# A nanobody against a bacterial STAS domain

The binder covers a patch of strands and loops on a STAS domain-containing protein from Pseudomonadota. The strands offer aliphatic side chains with a few charges among them, while the loops mix polar residues with proline and leucine.

Target sequence: MTQNEGNLRVIRQTNQNIVIMEGMLDHEFARSLVPLAEKLTPPIIFDASRVSLITAAGSRVLLAFYQHFGVKPVLLNASPNILDVLKLTGTINYITLANDQPSLLGSTAK

Starting nanobody: QVQLQESGGGLVQPGGSLRLSCTASESIDRFISMGWYRQISGKERELVARIRIAIDDTDYSDSVKGRFTITRDNTKNTVYLQMNSLKRGDTAVYYCNAFRIEGNIKEDIWGQGTQVTVSS

Co-folded model of the target and the binder:
């Protein structure tokens, strides 16, 4: 079950949903996400690799997911400016952050 | 457990080409990204190239841009690194990495590595 048009695309995997986001996460993002939220269940990964900007309205959408499901969504590959807004709005406390840069300290194979 | 098998390393002259392959024991569609890292003797492992599987975004270190190309073939569960215009500074052990998140837990999977030696 994949995808919708516009700023969002959904990829369903066996045990999770990945929401590909693009552009600005603003009040229009919130309106696009509501119909998808009715169809999604946790775990949810919000992929921010193509996101350039988030507003306070956009950050509240992520908070709303936590409030609705009681499970922190994952926010993947968010840029530093996005993280700054999430810290300012307090939304960072209700999401799990991830990136696809591996830890290299334990990378040596035996 | 998921395993990654690299192949295609070897000895090549400066200016030459090699193609590395990394085959996963599962469908690569289950990963968020796959990529190549290298470890030059005496140095830390560093990113060479990465591809985000679902969206086809690619990411290259500055030292390889324009010379290396990462591609994939989902039917073979394989990611490739085409290395052209090789230089002595490219000599390293090259490691395949695959990244996914399962149940909110990050998982990094590494291959065993393949040696690339650029020497006259």
């Amino acid at each position: 079950m994949t995808q919708n048009e516009g700023n969002l695309r959904v990829i369903r995997q066996t045990n999770q949903n990945i929401v590909i986001m693009e552009g600005m996460l603003d009040h229009e993002f919130a309106r696009s996400l509501v119909p998808l939220a009715e169809k999604l269940t946790p775990p949810i990964i919000f992929d921010a690799s193509r996101v350039s900007l988030i507003t306070a309205a956009g950050s509240r959408v992520l908070l709303a997911f936590y409030q609705h499901f009681g499970v922190k969504p994952v926010l993947l590959n968010a840029s530093p400016n996005i993280l700054d807004v999430l810290k300012l709005t307090g939304t960072i406390n209700y999401i799990t952050l991830a990136n696809d840069q591996p830890s290299l300290l334990g990378s040596t194979a035996k | 457990q998921v395993q990654l098998q690299e192949s295609g390393g070897g000895l090549v002259q400066p200016g030459g080409s090699l193609r590395l392959s990394c085959t996963a024991s599962e469908s690569i569609d289950r990963f968020i990204s796959m990529g190549w890292y290298r470890q030059i003797s005496g140095k830390e492992r560093e990113l060479v190239a990465r591809i985000r599987i679902a969206i086809d975004d690619t990411d290259y270190s500055d030292s390889v841009k324009g010379r290396f190309t990462i591609t994939r073939d989902n039917t073979k569960n394989t990611v490739y690194l085409q290395m052209n215009s090789l230089k002595r500074g490219d000599t390293a052990v090259y490691y395949c990495n695959a990244f996914r998140i399962e149940g909110n837990i990050k998982e990094d999977i590494w291959g065993q590595g393949t040696q690339v030696t650029v020497s006259s």

All structures and binding effects here are computed predictions, not measurements. Numbering is sequential along each chain and follows no antibody scheme. A script chooses the edits, all in the binder, and each candidate is built on and compared with the baseline, the best design so far.

## The CDR loops and the target's D100–P102 stretch

The first candidate combines S33A in CDR1 with I101S in CDR3. Its predicted interface is worse than the baseline's. In the starting design, binder S33 grazes target D100, while binder I101 packs against target I45 and V74 and makes a backbone hydrogen bond to Q16. The candidate has no reliable placement on the target. Serine may be too small and polar for that hydrophobic patch, but the two edits cannot be separated.

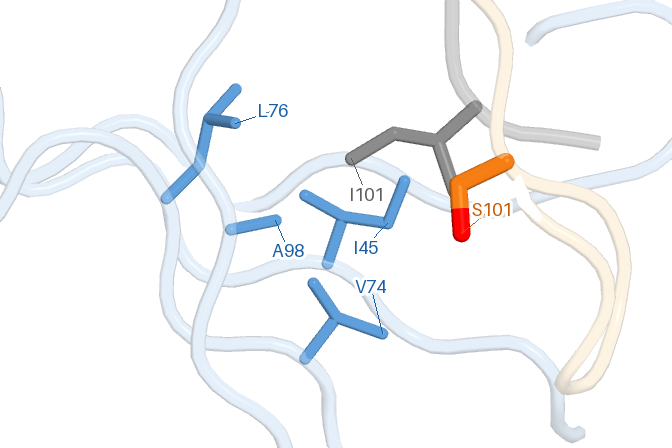
I101S beside target I45, V74, L76 and A98, with the old side chain gray, the new one orange and the target's residues blue. Here and below, any dashes link polar atoms that lie close in one sampled model; the text counts only contacts that most of the models share.

R52K in CDR2 is paired with F99Y in CDR3. Predicted affinity declines from the baseline. Binder R52 forms a salt bridge with target D100, and binder F99 rests on target L76, N99 and D100. The edited complex is too uncertain to show new contacts or to implicate either edit.

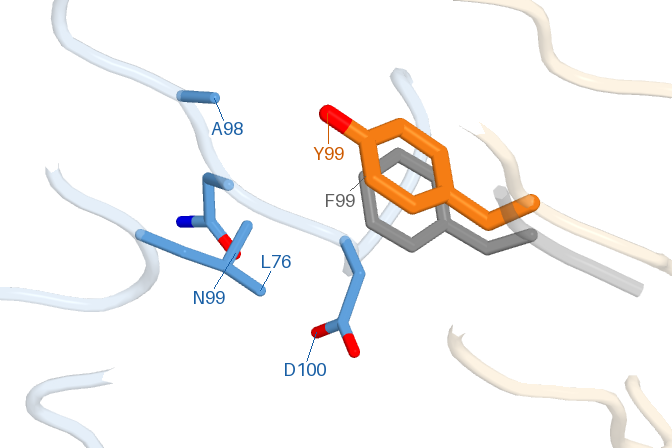
F99Y with target L76, A98, N99 and D100.

D108F changes CDR3, and the predicted outcome is a gain in binding. The aspartate packs only on target P102, whereas phenylalanine spreads across D100, Q101 and P102. A flat ring plausibly suits this loop, and the edit also removes a negative charge near the target's acidic D100. Binder Y37 gains contact with target L104, although binder F99 leaves target L76. D108F joins the baseline.

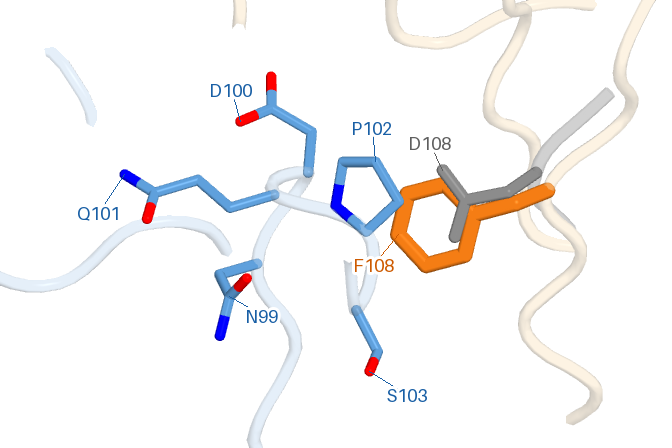
D108F along the target stretch from N99 to S103.

With F108M, the binder is predicted to rank below the baseline. Methionine keeps target D100 and P102 but misses Q101, and binder Y37 loses target L104. Hydrophobicity alone seems insufficient, and the ring's breadth may matter.

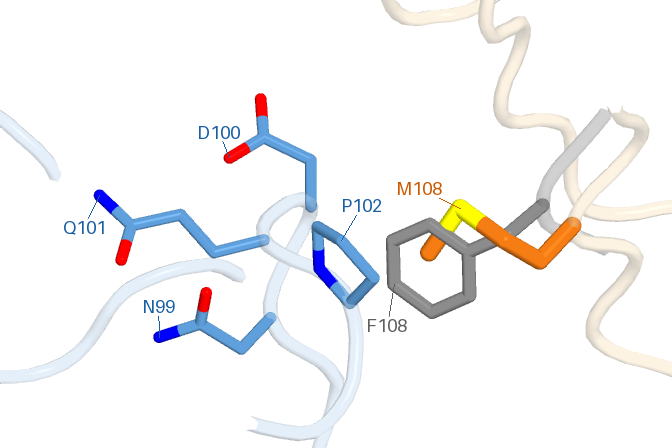
F108M with target N99, D100, Q101 and P102.

## CDR3 at the strand edge

K106I gives a modelled interface that is likely worse than the baseline's. Binder K106 packs on target A98 and hydrogen-bonds to the backbone of L97. Isoleucine retains the packing, but its short, uncharged side chain cannot donate a hydrogen bond.

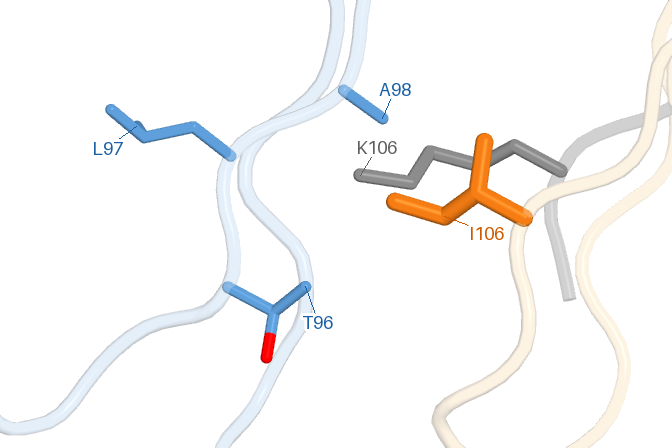
K106I next to target T96, L97 and A98.

For K106R, predicted affinity shows no real departure from the baseline. Arginine preserves both the hydrogen bond to target L97 and the packing on A98, suggesting that either long, positively charged side chain serves. The baseline keeps lysine.

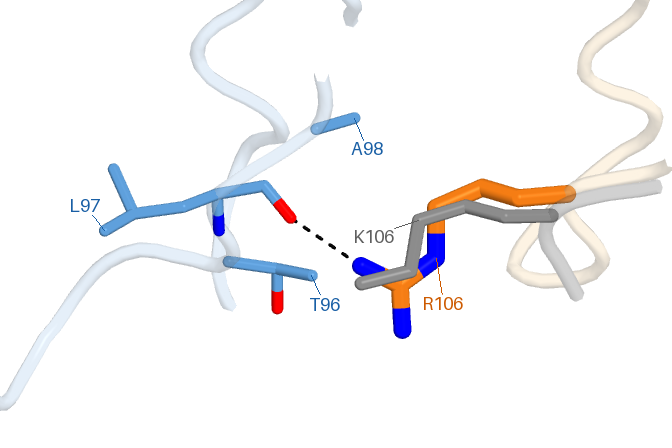
K106R next to target T96, L97 and A98.

## Around target D100

The predicted outcome of R52K alone is a loss of binding. Arginine's salt bridge to target D100 gives way to a lysine salt bridge with target D47 and a hydrogen bond to S49. Meanwhile, binder I32 loses target L76, and binder I55 shifts from target I20 to I11. Lysine keeps the charge, so arginine's reach and broad, flat tip may be what counts.

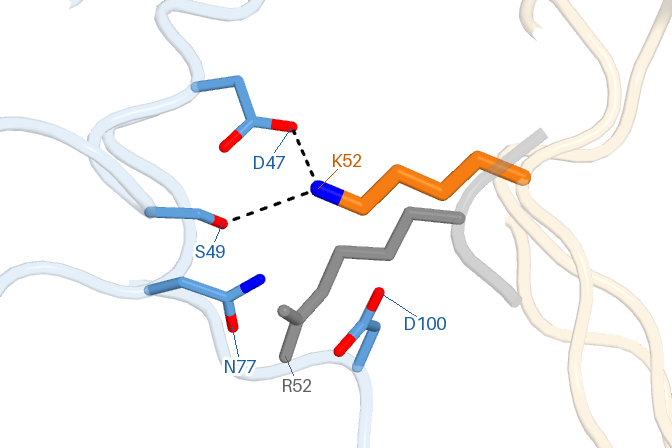
R52K among target D47, S49, N77 and D100.

F108Y likely places the binder below the baseline in predicted binding. Tyrosine adds a hydrogen bond to the backbone of target N99 and still packs on D100 and P102, but it gives up Q101. Like methionine and aspartate, it covers less of the loop than phenylalanine, and the new bond apparently does not compensate.

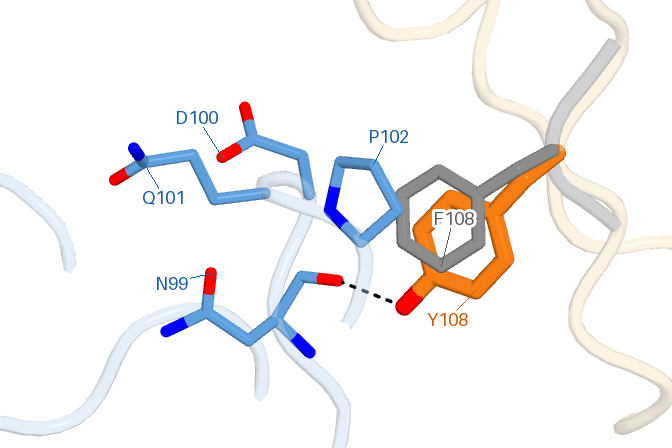
F108Y with target N99, D100, Q101 and P102.

The computed interface for F99L is worse than the baseline's. Binder F99 lies against target N99 and D100, while leucine reaches only D100. Binder I32 and S33 also lose their contacts with target L76 and D100, respectively. An aromatic ring probably fills this space better.

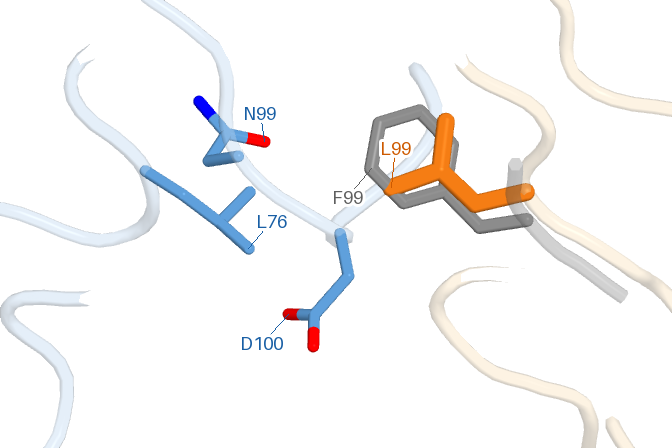
F99L with target L76, N99 and D100.

## The aliphatic strands and their charged rim

D29E in CDR1 comes together with I101R in CDR3. Predicted affinity drops far below the baseline. Before the edits, the backbones of binder D29 and I101 hydrogen-bond to target Q13 and Q16, respectively, and I101 packs on target I45. Afterward, no dependable binding arrangement emerges. A long, charged arginine seems ill suited to an aliphatic patch, though D29E may contribute too.

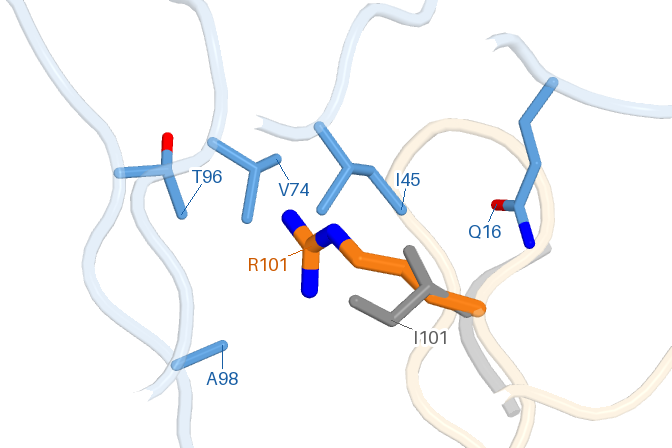
I101R with target Q16, I45, V74, T96 and A98.

I55D, in CDR2, brings a predicted gain in binding. Isoleucine packs on target I20 and R50 and makes a backbone hydrogen bond to R50. Aspartate retains I20 and reaches target R9, forming a salt bridge that probably explains the gain.

Binder R52 also gives up its salt bridge with target D100 and packs on I20 and D47, close to the like charge of target R9. That bridge is therefore dispensable in this setting, and D55 may ease the repulsion between the arginines. I55D is carried forward.

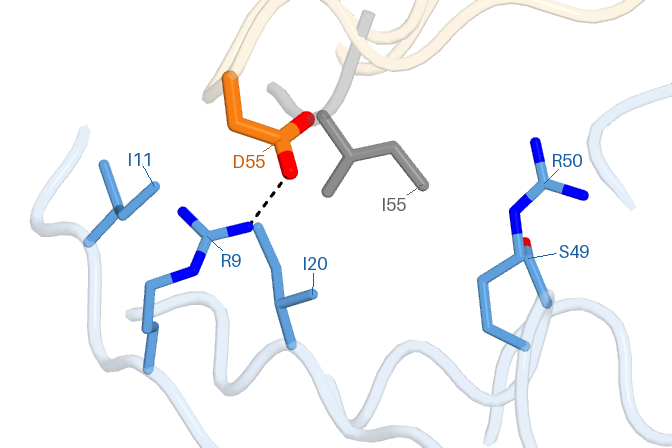
I55D among target R9, I11, I20, S49 and R50.

## CDR3 and the flanking loops

With F99L and E102F, both in CDR3, the binder is predicted to rank far below the baseline. Binder F99 now packs on target L76 and D100, and leucine keeps only D100. Binder E102 hydrogen-bonds to target N15, which phenylalanine merely brushes. F99L is already unfavorable alone on an earlier baseline, and losing the polar contact may add to the cost, but E102F is not isolated.

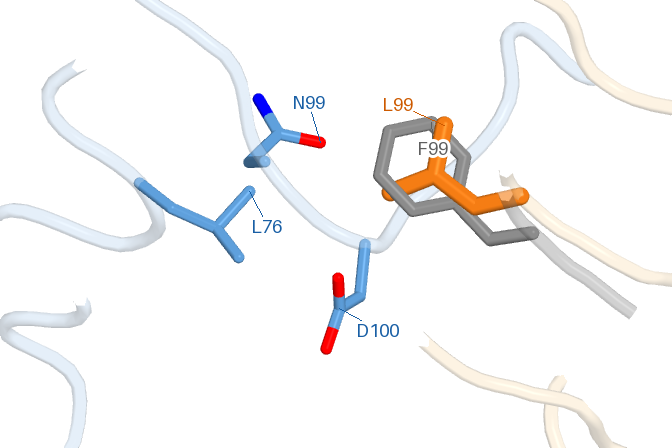
F99L beside target L76, N99 and D100.

The next candidate pairs T58P in CDR2 with F99Y. Its predicted interface is better than the baseline's. Proline has no backbone NH and makes only marginal contact with target R50, where threonine had a backbone hydrogen bond. At binder position 99, packing shifts from target L76 and D100 to N99 and D100.

Elsewhere, binder D29 gains packing on target Q13 and hydrogen bonds to T14, while binder K106 loses its bond to target L97. The closer CDR1 fit may underlie the gain, but neither edit can take the credit alone. Both enter the baseline.

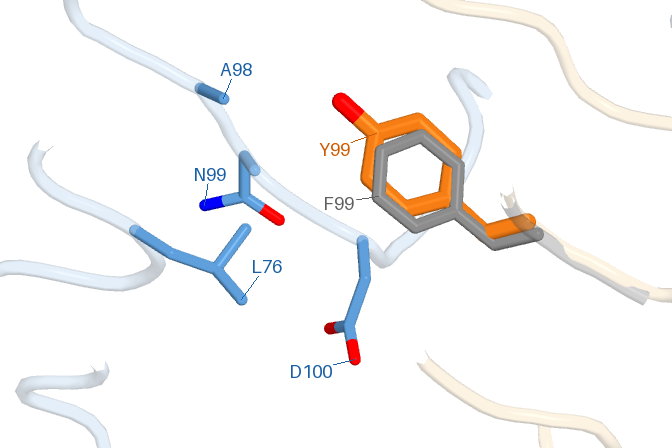
F99Y beside target L76, A98, N99 and D100.

F108D restores the starting residue, and predicted affinity declines from the baseline. Contact shrinks from target D100, Q101 and P102 to P102 alone, and binder D29 loses its new contacts with target Q13 and T14. The preference for phenylalanine thus holds in a second background.

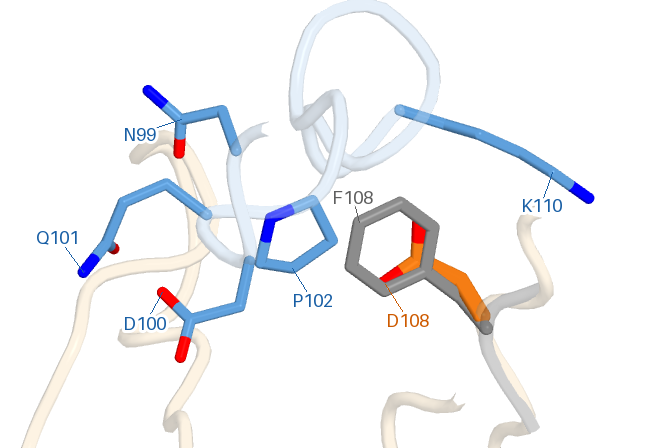
F108D with target N99, D100, Q101, P102 and K110.

## CDR2 and CDR1 along the rim

The predicted outcome of D57L is a large loss of binding. Binder D57 forms a salt bridge with target R50, whereas leucine can only pack against it. Binder D29 again loses its hydrogen bonds to target T14. As at R9, the target's arginine seems to favor an acidic partner over a hydrophobic one.

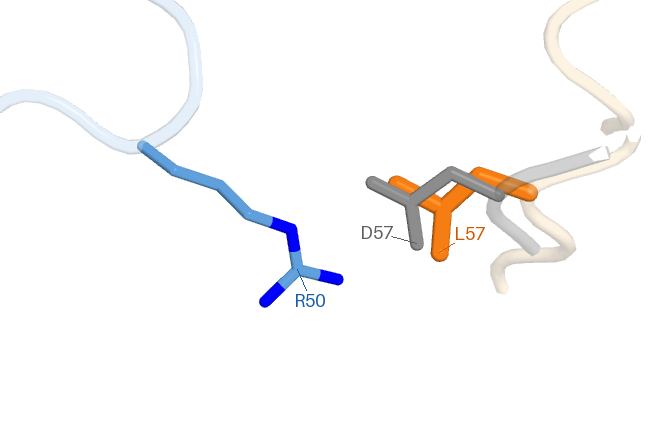
D57L beside target R50.

With F31Y in CDR1, the binder is predicted to rank alongside the baseline. Both residues hydrogen-bond to target Q13 through their backbone, so the added hydroxyl appears to have little to do. F31 stays.

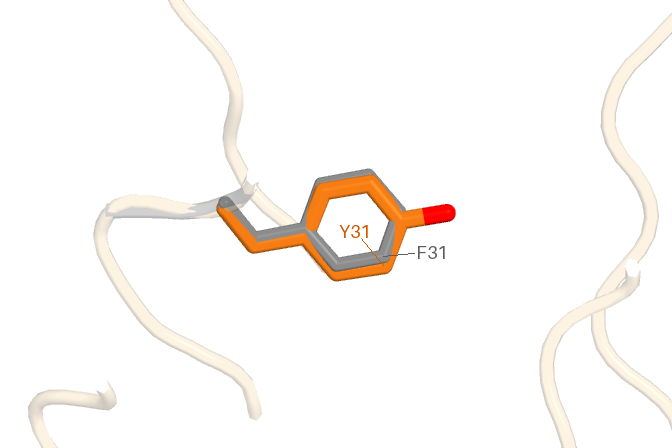
F31Y, with no target residue close enough to be drawn.

I32F, also in CDR1, gives a modelled interface far worse than the baseline's. Isoleucine packs on target I45, while phenylalanine instead touches I18, D47, L76 and D100. Despite that wider contact, binder D29 loses its hold on target Q13 and its bond to the T14 backbone. The bulky ring may push CDR1 out of position.

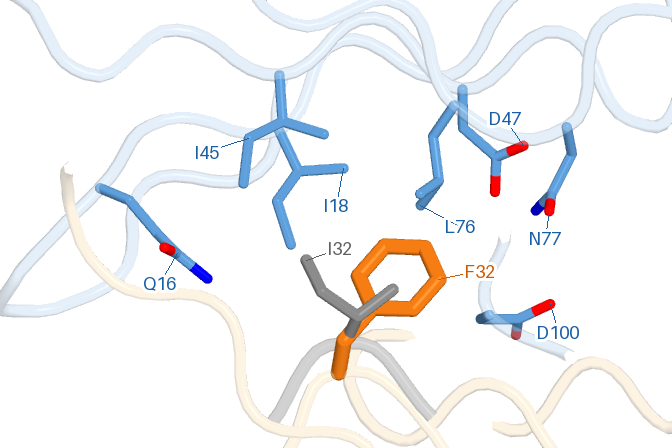
I32F among target Q16, I18, I45, D47, L76, N77 and D100.

## CDR3 beside target A98

For K106Y, predicted affinity falls steeply from the baseline. Binder K106 packs on target A98, but with tyrosine the complex cannot be placed with confidence. Added bulk or lost charge could be responsible.

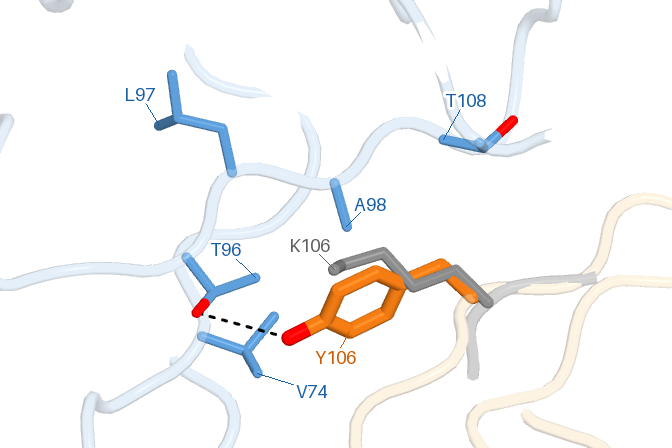
K106Y with target V74, T96, L97, A98 and T108.

The predicted outcome of K106L is a large loss of binding. Lysine's packing on target A98 again gives way to an uncertain complex. This baseline already lacks the hydrogen bond to target L97, so the contacts do not explain the drop. Across isoleucine, arginine, tyrosine and leucine, the pattern suggests a need for a long, positively charged side chain.

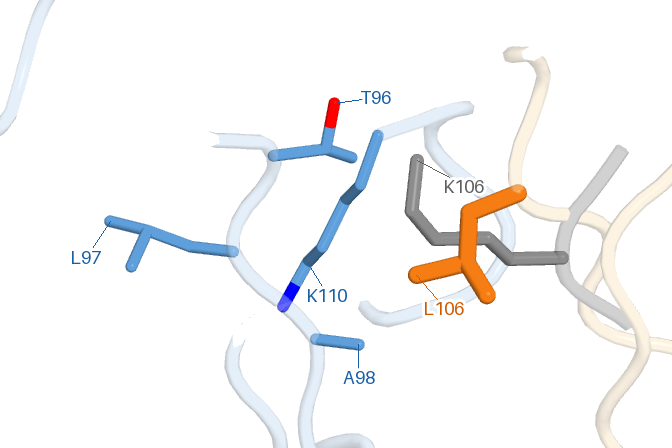
K106L with target T96, L97, A98 and K110.

## The assembled interface

The best design carries I55D, T58P, F99Y and D108F. It is predicted to bind far better than the starting nanobody, and its interface is modelled with confidence.

Final sequence: QVQLQESGGGLVQPGGSLRLSCTASESIDRFISMGWYRQISGKERELVARIRIADDDPDYSDSVKGRFTITRDNTKNTVYLQMNSLKRGDTAVYYCNAYRIEGNIKEFIWGQGTQVTVSS

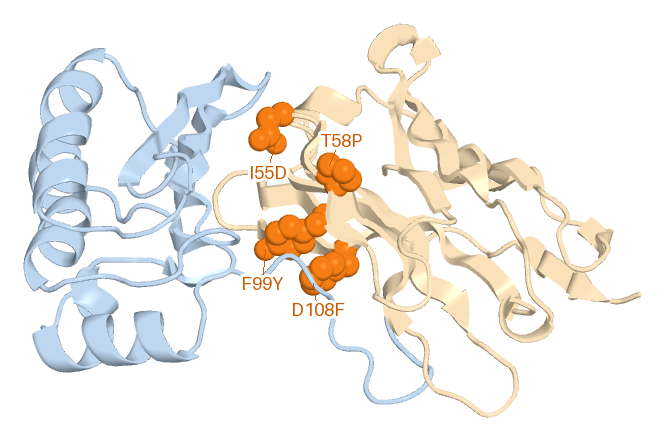
The whole final complex, with the target pale blue, the binder pale orange and side chains that differ from the start shown as orange spheres.

## What the target favors

On the target's D100–P102 loop, the predictions favor phenylalanine at binder position 108, with an aromatic residue at 99 against target N99 and D100. Tyrosine at 99 is supported only together with P58. Binder S33 and R50 supply polar partners for target D100, and framework Y37, R45 and W110 cover target P102 and L104 between them, though these roles are not tested individually.

At the charged rim, the predictions favor aspartates at binder positions 55 and 57, facing target R9 and R50. Arginine is preferred to lysine at 52, where it ends up paired with target D47. Lysine or arginine suits position 106, beside target A98.

Target I45 is covered by binder I32 and I101, which argues for keeping both aliphatic, although the evidence at 101 comes only from paired edits. Binder D29 and E102 provide hydrogen bonds along target Q13–N15, and position 31 accepts either phenylalanine or tyrosine.

The predictions disfavor a bulky ring at binder position 32, leucine at 57 or 99, hydrophobic replacements at 106, and aspartate, methionine or tyrosine at 108. Wider local contact is no guarantee of stronger predicted binding, especially when CDR1 loses its hold on the target.